User: The target is an SRPBCC family protein from bacteria.

Target sequence: MHAAKLTKNCIWQEYIFQLYLLRNISSFSVRYTTEVIINLSRIRVIELFDSVSDLERWQPGLKSHRVISGVAGREGCRTELVYEARNGDLVMTETVTKRNFPDEYHTLYESRGVTNQMFNHFSEPEAGRTRWQTVNVFRFRGLMALMAPLMKTAFRKNTLLNMERFKSYAESSTNHL

Starting binder: MSKEEKFKFFGSNRMSQPRFIVIMYEFVDDLKSGDPDPDSSFSDEGDEAEKEFRKEAKASLKILKSL

Folding the sequences together gives this model.
């Protein structure tokens, strides 16, 4: 029994090592688009979007954040983020890569072995109805690249859920007028 | 609307792109070890979206371990 368990662990570790070697010569990208229609003018949507953009600074697990270059809230601002993780802290850099309201707002997150770009576009195809479309691109290297193909649906679903919650907030905040 | 009111309205289960990354790192560490359950110490009634994301990550890890 013990010898069989040790043999299994050795096989598993070798298998993981072989997959790890494969990641050294390859990466995996996850790309998806999400969209919601918000029944408000684009200007109103942007006002609300911009007003809540810093709520992520209050999220559980964010231990600290500091601007490392640029000006907070402006295009080009880079912020160091330190997140609590089970096996130690994870450091990321956030960059506001584009701030061109009312049309677009883009971000970049960088950490070891992974980046995320999120592109936000806002249009008003009908007066009082705003289309908020995102494109997300994750690039994974190493062992994260092994899980990434299995997680695409979860990434997309959760991005859409966040967008639907903003839609609900935005439409609710104006209906009291 | 105050920041606290905005947070309450959106719920406490906010999933951001950095949060996806953090959770992925936690599960990759478990893949290396082959032992720890990353969900065992986490319980937050207001984090339903995060619970579902962690559930998907756990399922993905099981698939990888079965290979």
């Amino acid at each position: 029994m013990h010898a069989a368990k040790l043999t299994k662990n050795c096989i598993w570790q070798e298998y993981i090592f072989q997959l790890y070697l494969l990641r050294n010569i390859s990466s995996f990208s996850v790309r998806y688009t999400t969209e919601v229609i918000i029944n408000l003018s684009r200007i109103r949507v942007i006002e609300l979007f911009d007003s809540v953009s810093d709520l992520e600074r209050w999220q559980p697990g964010l231990k600290s954040h500091r601007v490392i270059s640029g000006v907070a809230g402006r295009e080009g601002c880079r912020t160091e983020l330190v997140y609590e993780a089970r096996n130690g802290d994870l450091v990321m850099t956030e960059t506001v890569t584009k701030r061109n309201f009312p049309d677009e707002y883009h971000t970049l997150y960088e950490s070891r072995g992974v980046t995320n770009q999120m592109f936000n576009h806002f249009s008003e195809p009908e007066a009082g109805r705003t289309r908020w479309q995102t494109v997300n691109v994750f690039r994974f290297r190493g062992l994260m690249a092994l899980m990434a193909p299995l997680m695409k649906t979860a990434f997309r679903k959760n991005t859409l859920l966040n967008m639907e919650r903003f839609k609900s907030y935005a439409e609710s905040s104006t209906n009291h007028l | 609307m105050s920041k606290e009111e905005k947070f309450k309205f959106f719920g406490s289960n906010r999933m951001s792109q950095p949060r996806f990354i953090v959770i992925m790192y936690e599960f990759v560490d478990d893949l290396k070890s082959g032992d720890p359950d990353p969900d065992s110490s986490f319980s937050d009634e207001g984090d339903e979206a995060e619970k579902e994301f962690r559930k998907e990550a756990k399922a993905s890890l099981k698939i990888l371990k079965s290979l």

Model: All the structures and binding effects discussed here are computed predictions, not measurements.

User: Tell me if F20W, I21V and L31F together compromise binding.

Model: Yes, predicted binding is compromised. In the binder's first helix, Trp20 keeps the target's Phe155 and Asn158 but loses Phe138, while Val21 and Phe31 keep their predecessors' partners. The smaller valine may fill its hydrophobic site less well, but no single swap can be blamed.

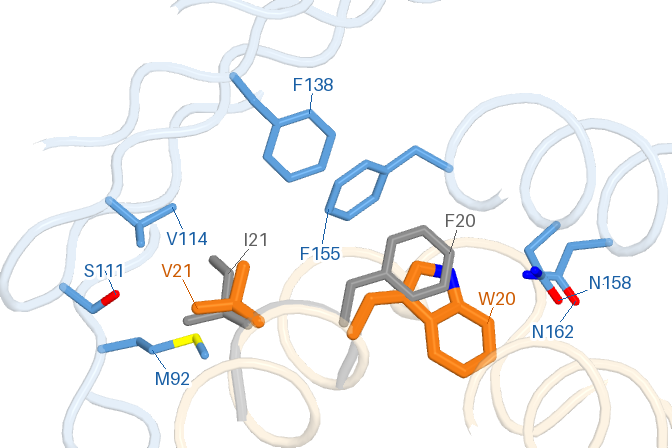
I21V and F20W near the target's Met92, Val114 and Phe155, with old side chains gray, new ones orange and target residues blue. The close-ups each come from a single predicted structure, whose polar contacts are dashed; the discussion ignores those that don't recur across predictions.

User: If V22A were made, would binding suffer?

Model: Yes, it is predicted to suffer. The binder's Val22, in the first helix, rests against the target's strand residues Tyr83, Ala85 and Leu90. Alanine only grazes Leu90 and Met92, so it is probably too short to cover this patch.

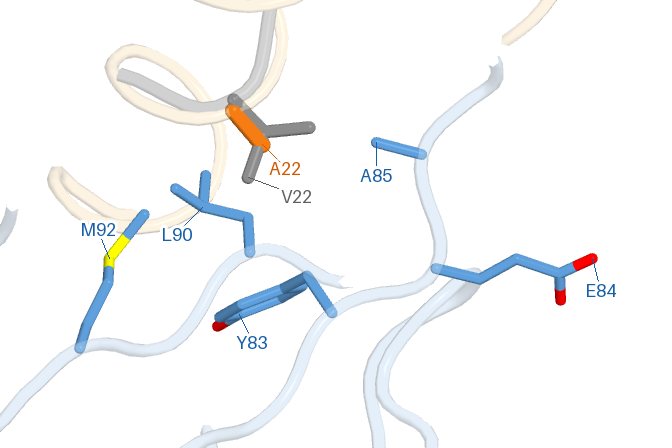
V22A with the target's Tyr83, Ala85, Leu90 and Met92.

User: Are L31I, P38I and E56D bad news for binding?

Model: No, the prediction is neither good nor bad. The binder's Asp56, in the second helix, gains a salt bridge to the target's Lys157 and a hydrogen bond to Asn158. Binder position 31 trades the target's Trp12 for Ile16 and Met147, and loop position 38 loses its backbone hydrogen bond to the target's Arg86. Gains and losses may cancel, and the incumbent, the best design so far, stays.

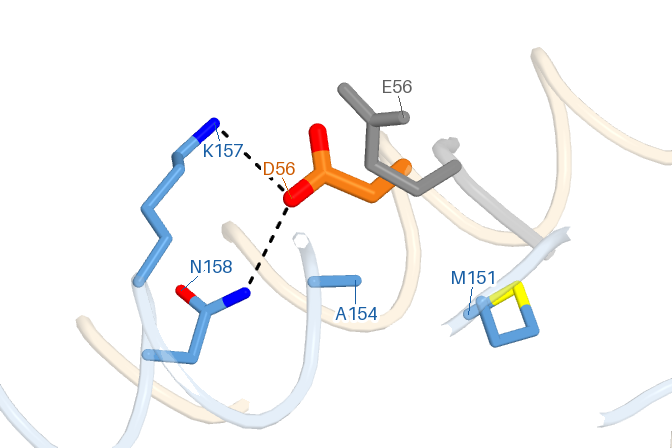
E56D with the target's Ala154, Lys157 and Asn158.

User: Would I21K, D29E and L64F be a step backward?

Model: Yes, predicted binding worsens. The binder's Lys21 brings a charge beside the target's hydrophobic Met92 and Phe138. Its Phe64, in the second helix, leaves the target's Leu146, Met147 and Leu150 for Trp12. Either could outweigh the salt bridge that the binder's Glu29 gains with the target's Arg112.

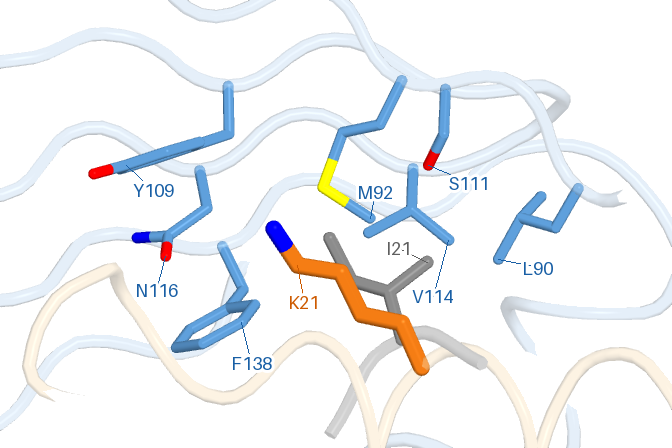
I21K with the target's Met92, Val114 and Phe138.

User: What does D30A do to the strength of the complex?

Model: It strengthens it in the prediction, and this design becomes the incumbent. Neither residue at this first-helix position makes lasting contact with the target, so direct contacts don't explain the gain. Alanine may stabilize the helix. Elsewhere, the binder's Glu52 gains a salt bridge to the target's Lys157.

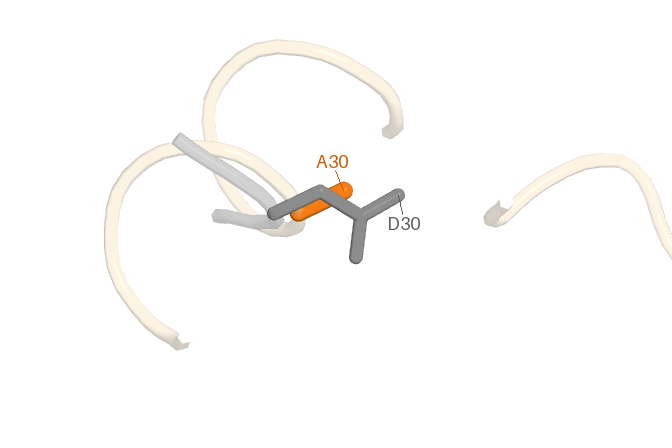
D30A, with no target residue near enough to draw.

User: Do K32M and A57I strengthen or weaken the complex?

Model: They are predicted to weaken it. The binder's Met32 keeps the target's Leu143 and adds Ile16, while its Ile57, in the second helix, meets Met151 as alanine does. These contacts don't explain the decline, though the binder's Arg14 and Gln17 each lose a hydrogen bond to the target.

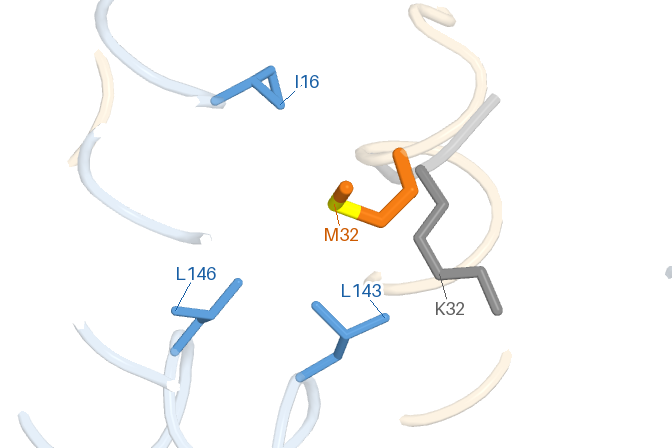
K32M with the target's Ile16, Leu143 and Leu146.

User: Tell me if Q17G and F20Q compromise binding.

Model: They don't; they strengthen predicted binding, and both join the incumbent. In the binder's first helix, Gly17 gives up glutamine's hydrogen bonds to the target's Asn136 and Thr159. The binder's Gln20, however, lies against the target's Phe138 and Phe155, and hydrogen-bonds to Asn158, Thr159 and the Phe155 backbone. An amide seems to suit this partly polar site, and glycine may make room for it, but neither swap is tested alone.

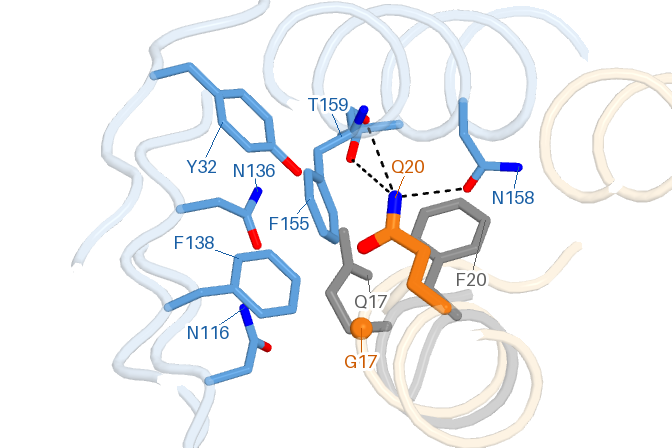
F20Q and Q17G with the target's Asn136, Phe138, Phe155, Asn158 and Thr159.

User: If G17W, E26W and E50S were made, would binding suffer?

Model: Yes, predicted binding would suffer badly. The binder's Trp17 presses against the target's Tyr109 and Asn116, and its Trp26 lacks glutamate's hydrogen bond to the Arg86 backbone. Its Ser50, in the second helix, loses a faint contact with the target's Asn158. The whole binder repositions, perhaps because tryptophan is too large for the space at 17.

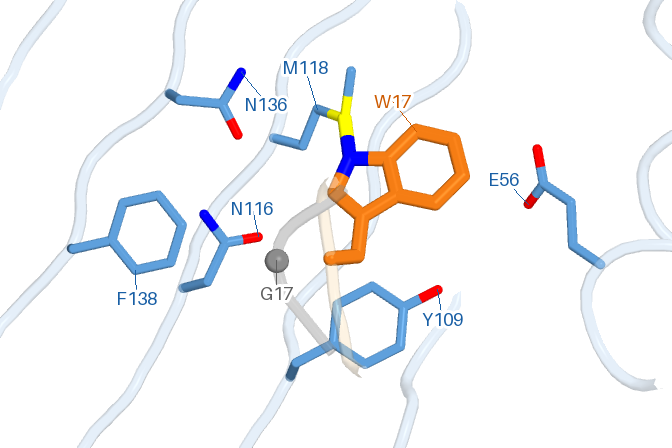
G17W with the target's Tyr109, Asn116 and Phe138.

User: Are D29S, D47Y and F53W bad news?

Model: Yes, the prediction is bad news. The binder's Tyr47, in the loop, gives up aspartate's salt bridge to the target's Arg165, a plausible cause. Its Trp53, in the second helix, reaches only the partners phenylalanine already has, and its Ser29 sits a little more firmly against the target's Asn87.

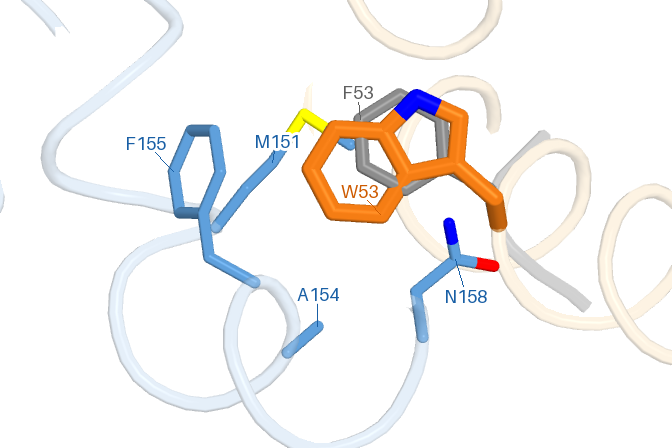
F53W with the target's Met151, Ala154, Phe155 and Asn158.

User: Would S16A and E50R be a step backward?

Model: Yes, predicted binding worsens sharply. The binder's Ser16, in the first helix, hydrogen-bonds to the target's Thr159, whereas alanine has no hydroxyl and touches Asn162 instead. The binder's Arg50 reverses a charge and finds no stable partner. The binder settles differently, and either swap could be responsible.

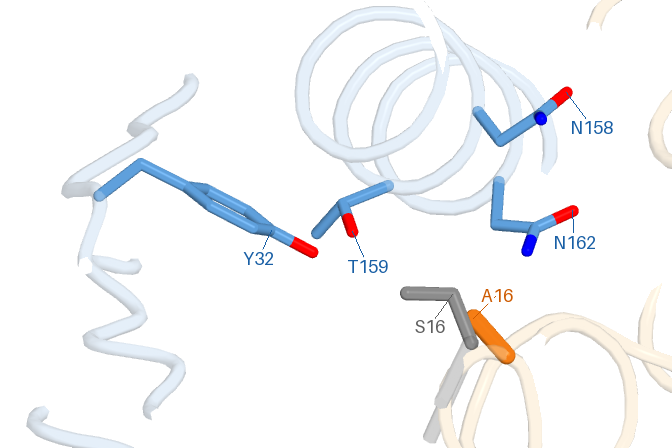
S16A with the target's Asn158, Thr159 and Asn162.

User: What does M15Q do to the strength of the complex?

Model: Nothing notable is predicted, so the incumbent stays. The binder's Met15, in the first helix, touches the target's Phe49, Tyr105, Thr107, Tyr109 and Met118. Glutamine loses the first two but hydrogen-bonds to Thr107, which may compensate.

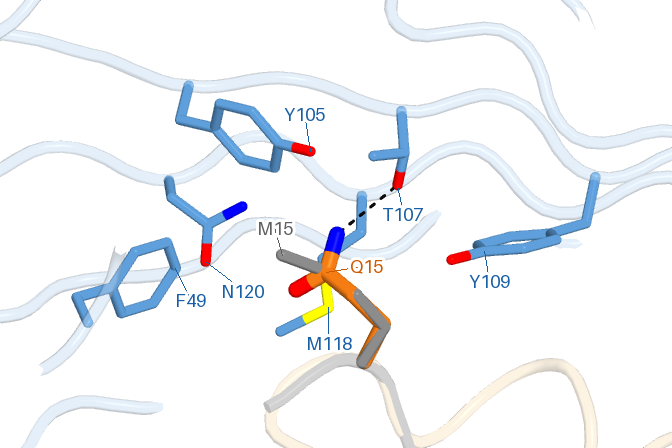
M15Q with the target's Phe49, Tyr105, Thr107, Tyr109 and Met118.

User: Do M15L, R19K and D47Q strengthen or weaken the complex?

Model: Neither, in the prediction. The binder's Leu15 keeps only the target's Met118, and its Gln47 loses the Arg165 salt bridge. Its Lys19 gains a hydrogen bond to the target's Asn162, though close to the like charge of Arg165. So the bridge can go without a net cost, which casts doubt on it as the sole cause of the decline with D47Y.

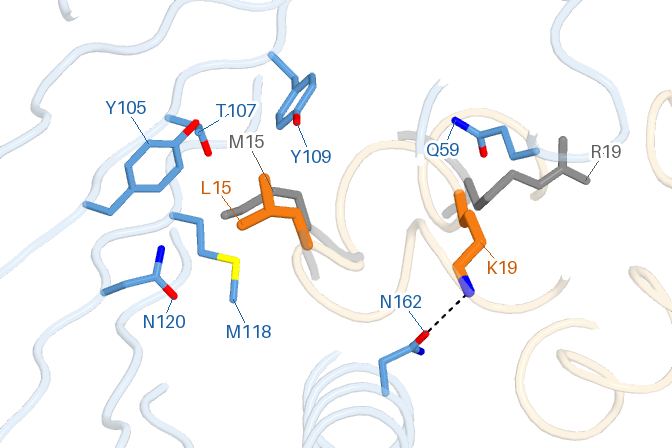
M15L and R19K with the target's Gln59, Met118 and Asn162.

User: Tell me if I21W compromises binding.

Model: Yes, predicted binding is severely compromised. The binder's Ile21 nestles among the target's Met92, Val114 and Phe138. Tryptophan keeps these and adds Thr115 and Asn116, but the binder's Gly11 and Arg14 lose hydrogen bonds to the target's Arg165 and Phe49. The large ring probably overfills the site and disturbs the helix's fit.

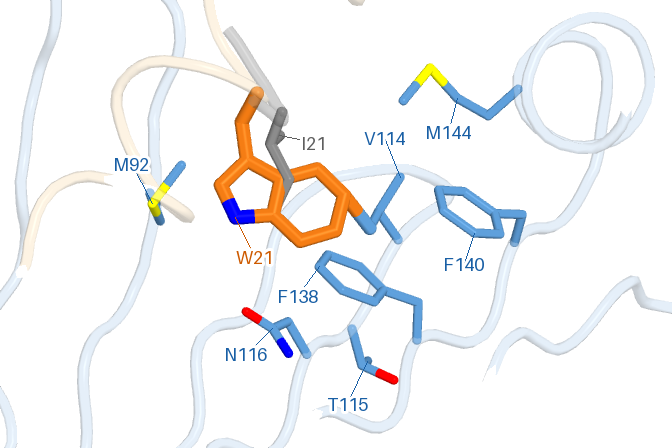
I21W with the target's Met92, Val114, Thr115, Asn116 and Phe138.

User: If D35L and E50M were made, would binding suffer?

Model: No, it is expected to hold steady, leaving the incumbent in place. Before and after, the binder's loop position 35 only brushes the target's Asn87, and its position 50 only brushes Asn158. Neither acid seems essential.

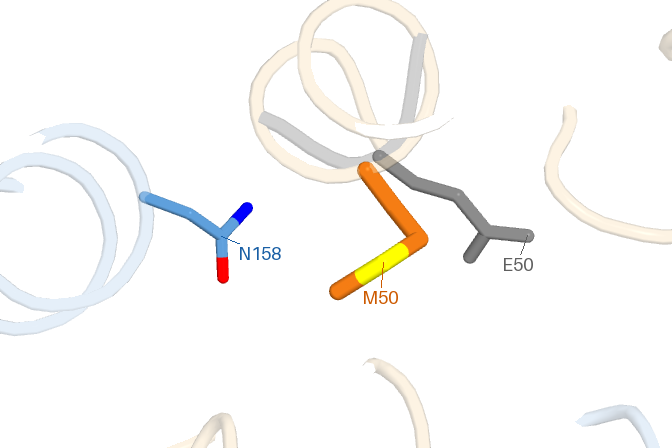
E50M with the target's Asn158.

User: Are E4K, F9A and M15Y bad news?

Model: No, the prediction is good news, and all three first-helix swaps join the incumbent. The binder's Tyr15 keeps the target's Tyr109 and trades methionine's other partners for contact with Gln59 and a hydrogen bond to Glu56. Its Ala9 touches the target's Tyr169, which phenylalanine no longer reaches in the previous incumbent, and its Lys4 stays against Trp58. The hydroxyl and a closer approach to Tyr169 may both help, but the credit can't be divided.

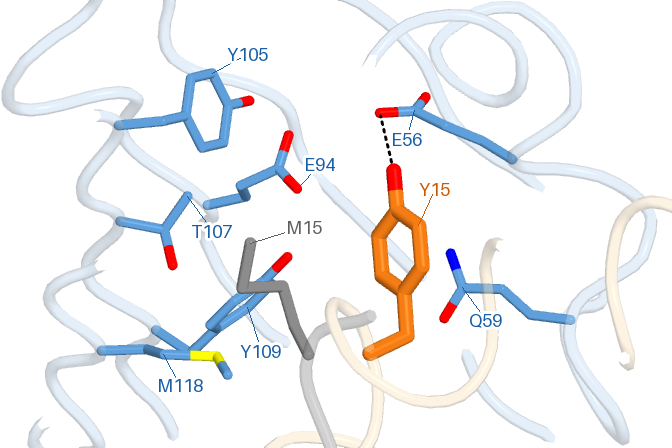
M15Y with the target's Glu56, Gln59, Tyr109 and Met118.

User: Would A9S be a step backward?

Model: Yes, predicted binding worsens. Serine at binder position 9 loses alanine's contact with the target's Tyr169, and the binder's Met1 loses that ring too. Being more polar and less helix-friendly, serine may loosen this end of the helix.

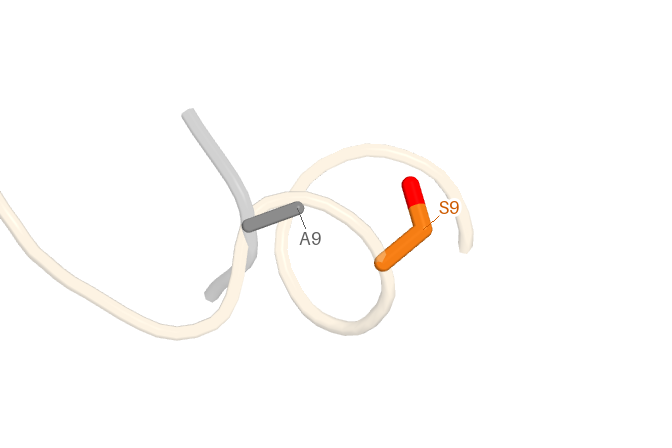
A9S, with the old binder laid onto the new pose and no target residue near enough to draw.

User: Which design is best overall?

Model: The incumbent carrying E4K, F9A, M15Y, Q17G, F20Q and D30A. It is predicted to bind far better than the start, and its modelled interface is a confident one.

Final sequence: MSKKEKFKAFGSNRYSGPRQIVIMYEFVDALKSGDPDPDSSFSDEGDEAEKEFRKEAKASLKILKSL

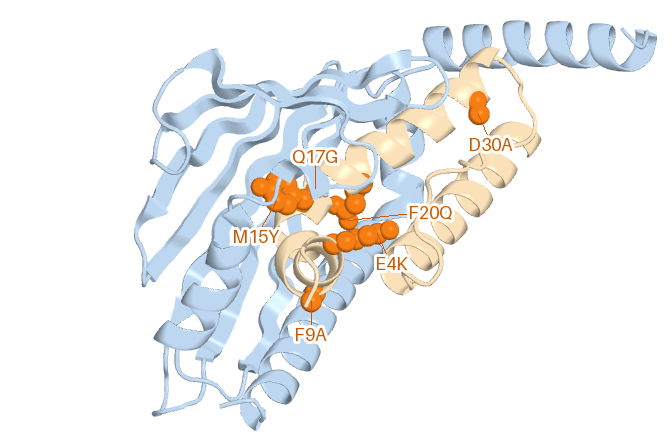
The final complex, with the target pale blue, the binder pale orange and side chains that differ from the start as orange spheres.

User: What does this target want from a binder?

Model: The predictions favor a first helix with closely fitted hydrophobic side chains: the binder's Ile21 against the target's Met92, Val114 and Phe138, its Val22 against Tyr83, and its Ala9 against Tyr169. The binder's Phe10, Pro18, Met24 and Tyr25 also carry the interface, though no step varies them. From the second helix, its Phe53 and Leu64 cover the target's helical surface from Met147 to Phe155.

They also favor polar groups where partners are available: glutamine at binder position 20, paired with glycine at 17, for the target's Asn158 and Phe155 backbone, and tyrosine at 15 for the target's Glu56. These come from combined swaps, and position 15 tolerates other residues. Away from the contact surface, alanine is preferred to aspartate at binder position 30.

The clearest things to avoid in the binder are tryptophan at 21, alanine at 22 and serine at 9. Bulk at 17, charge at 21 and removing the hydroxyl at 16 are suspect, though each is seen only alongside other swaps.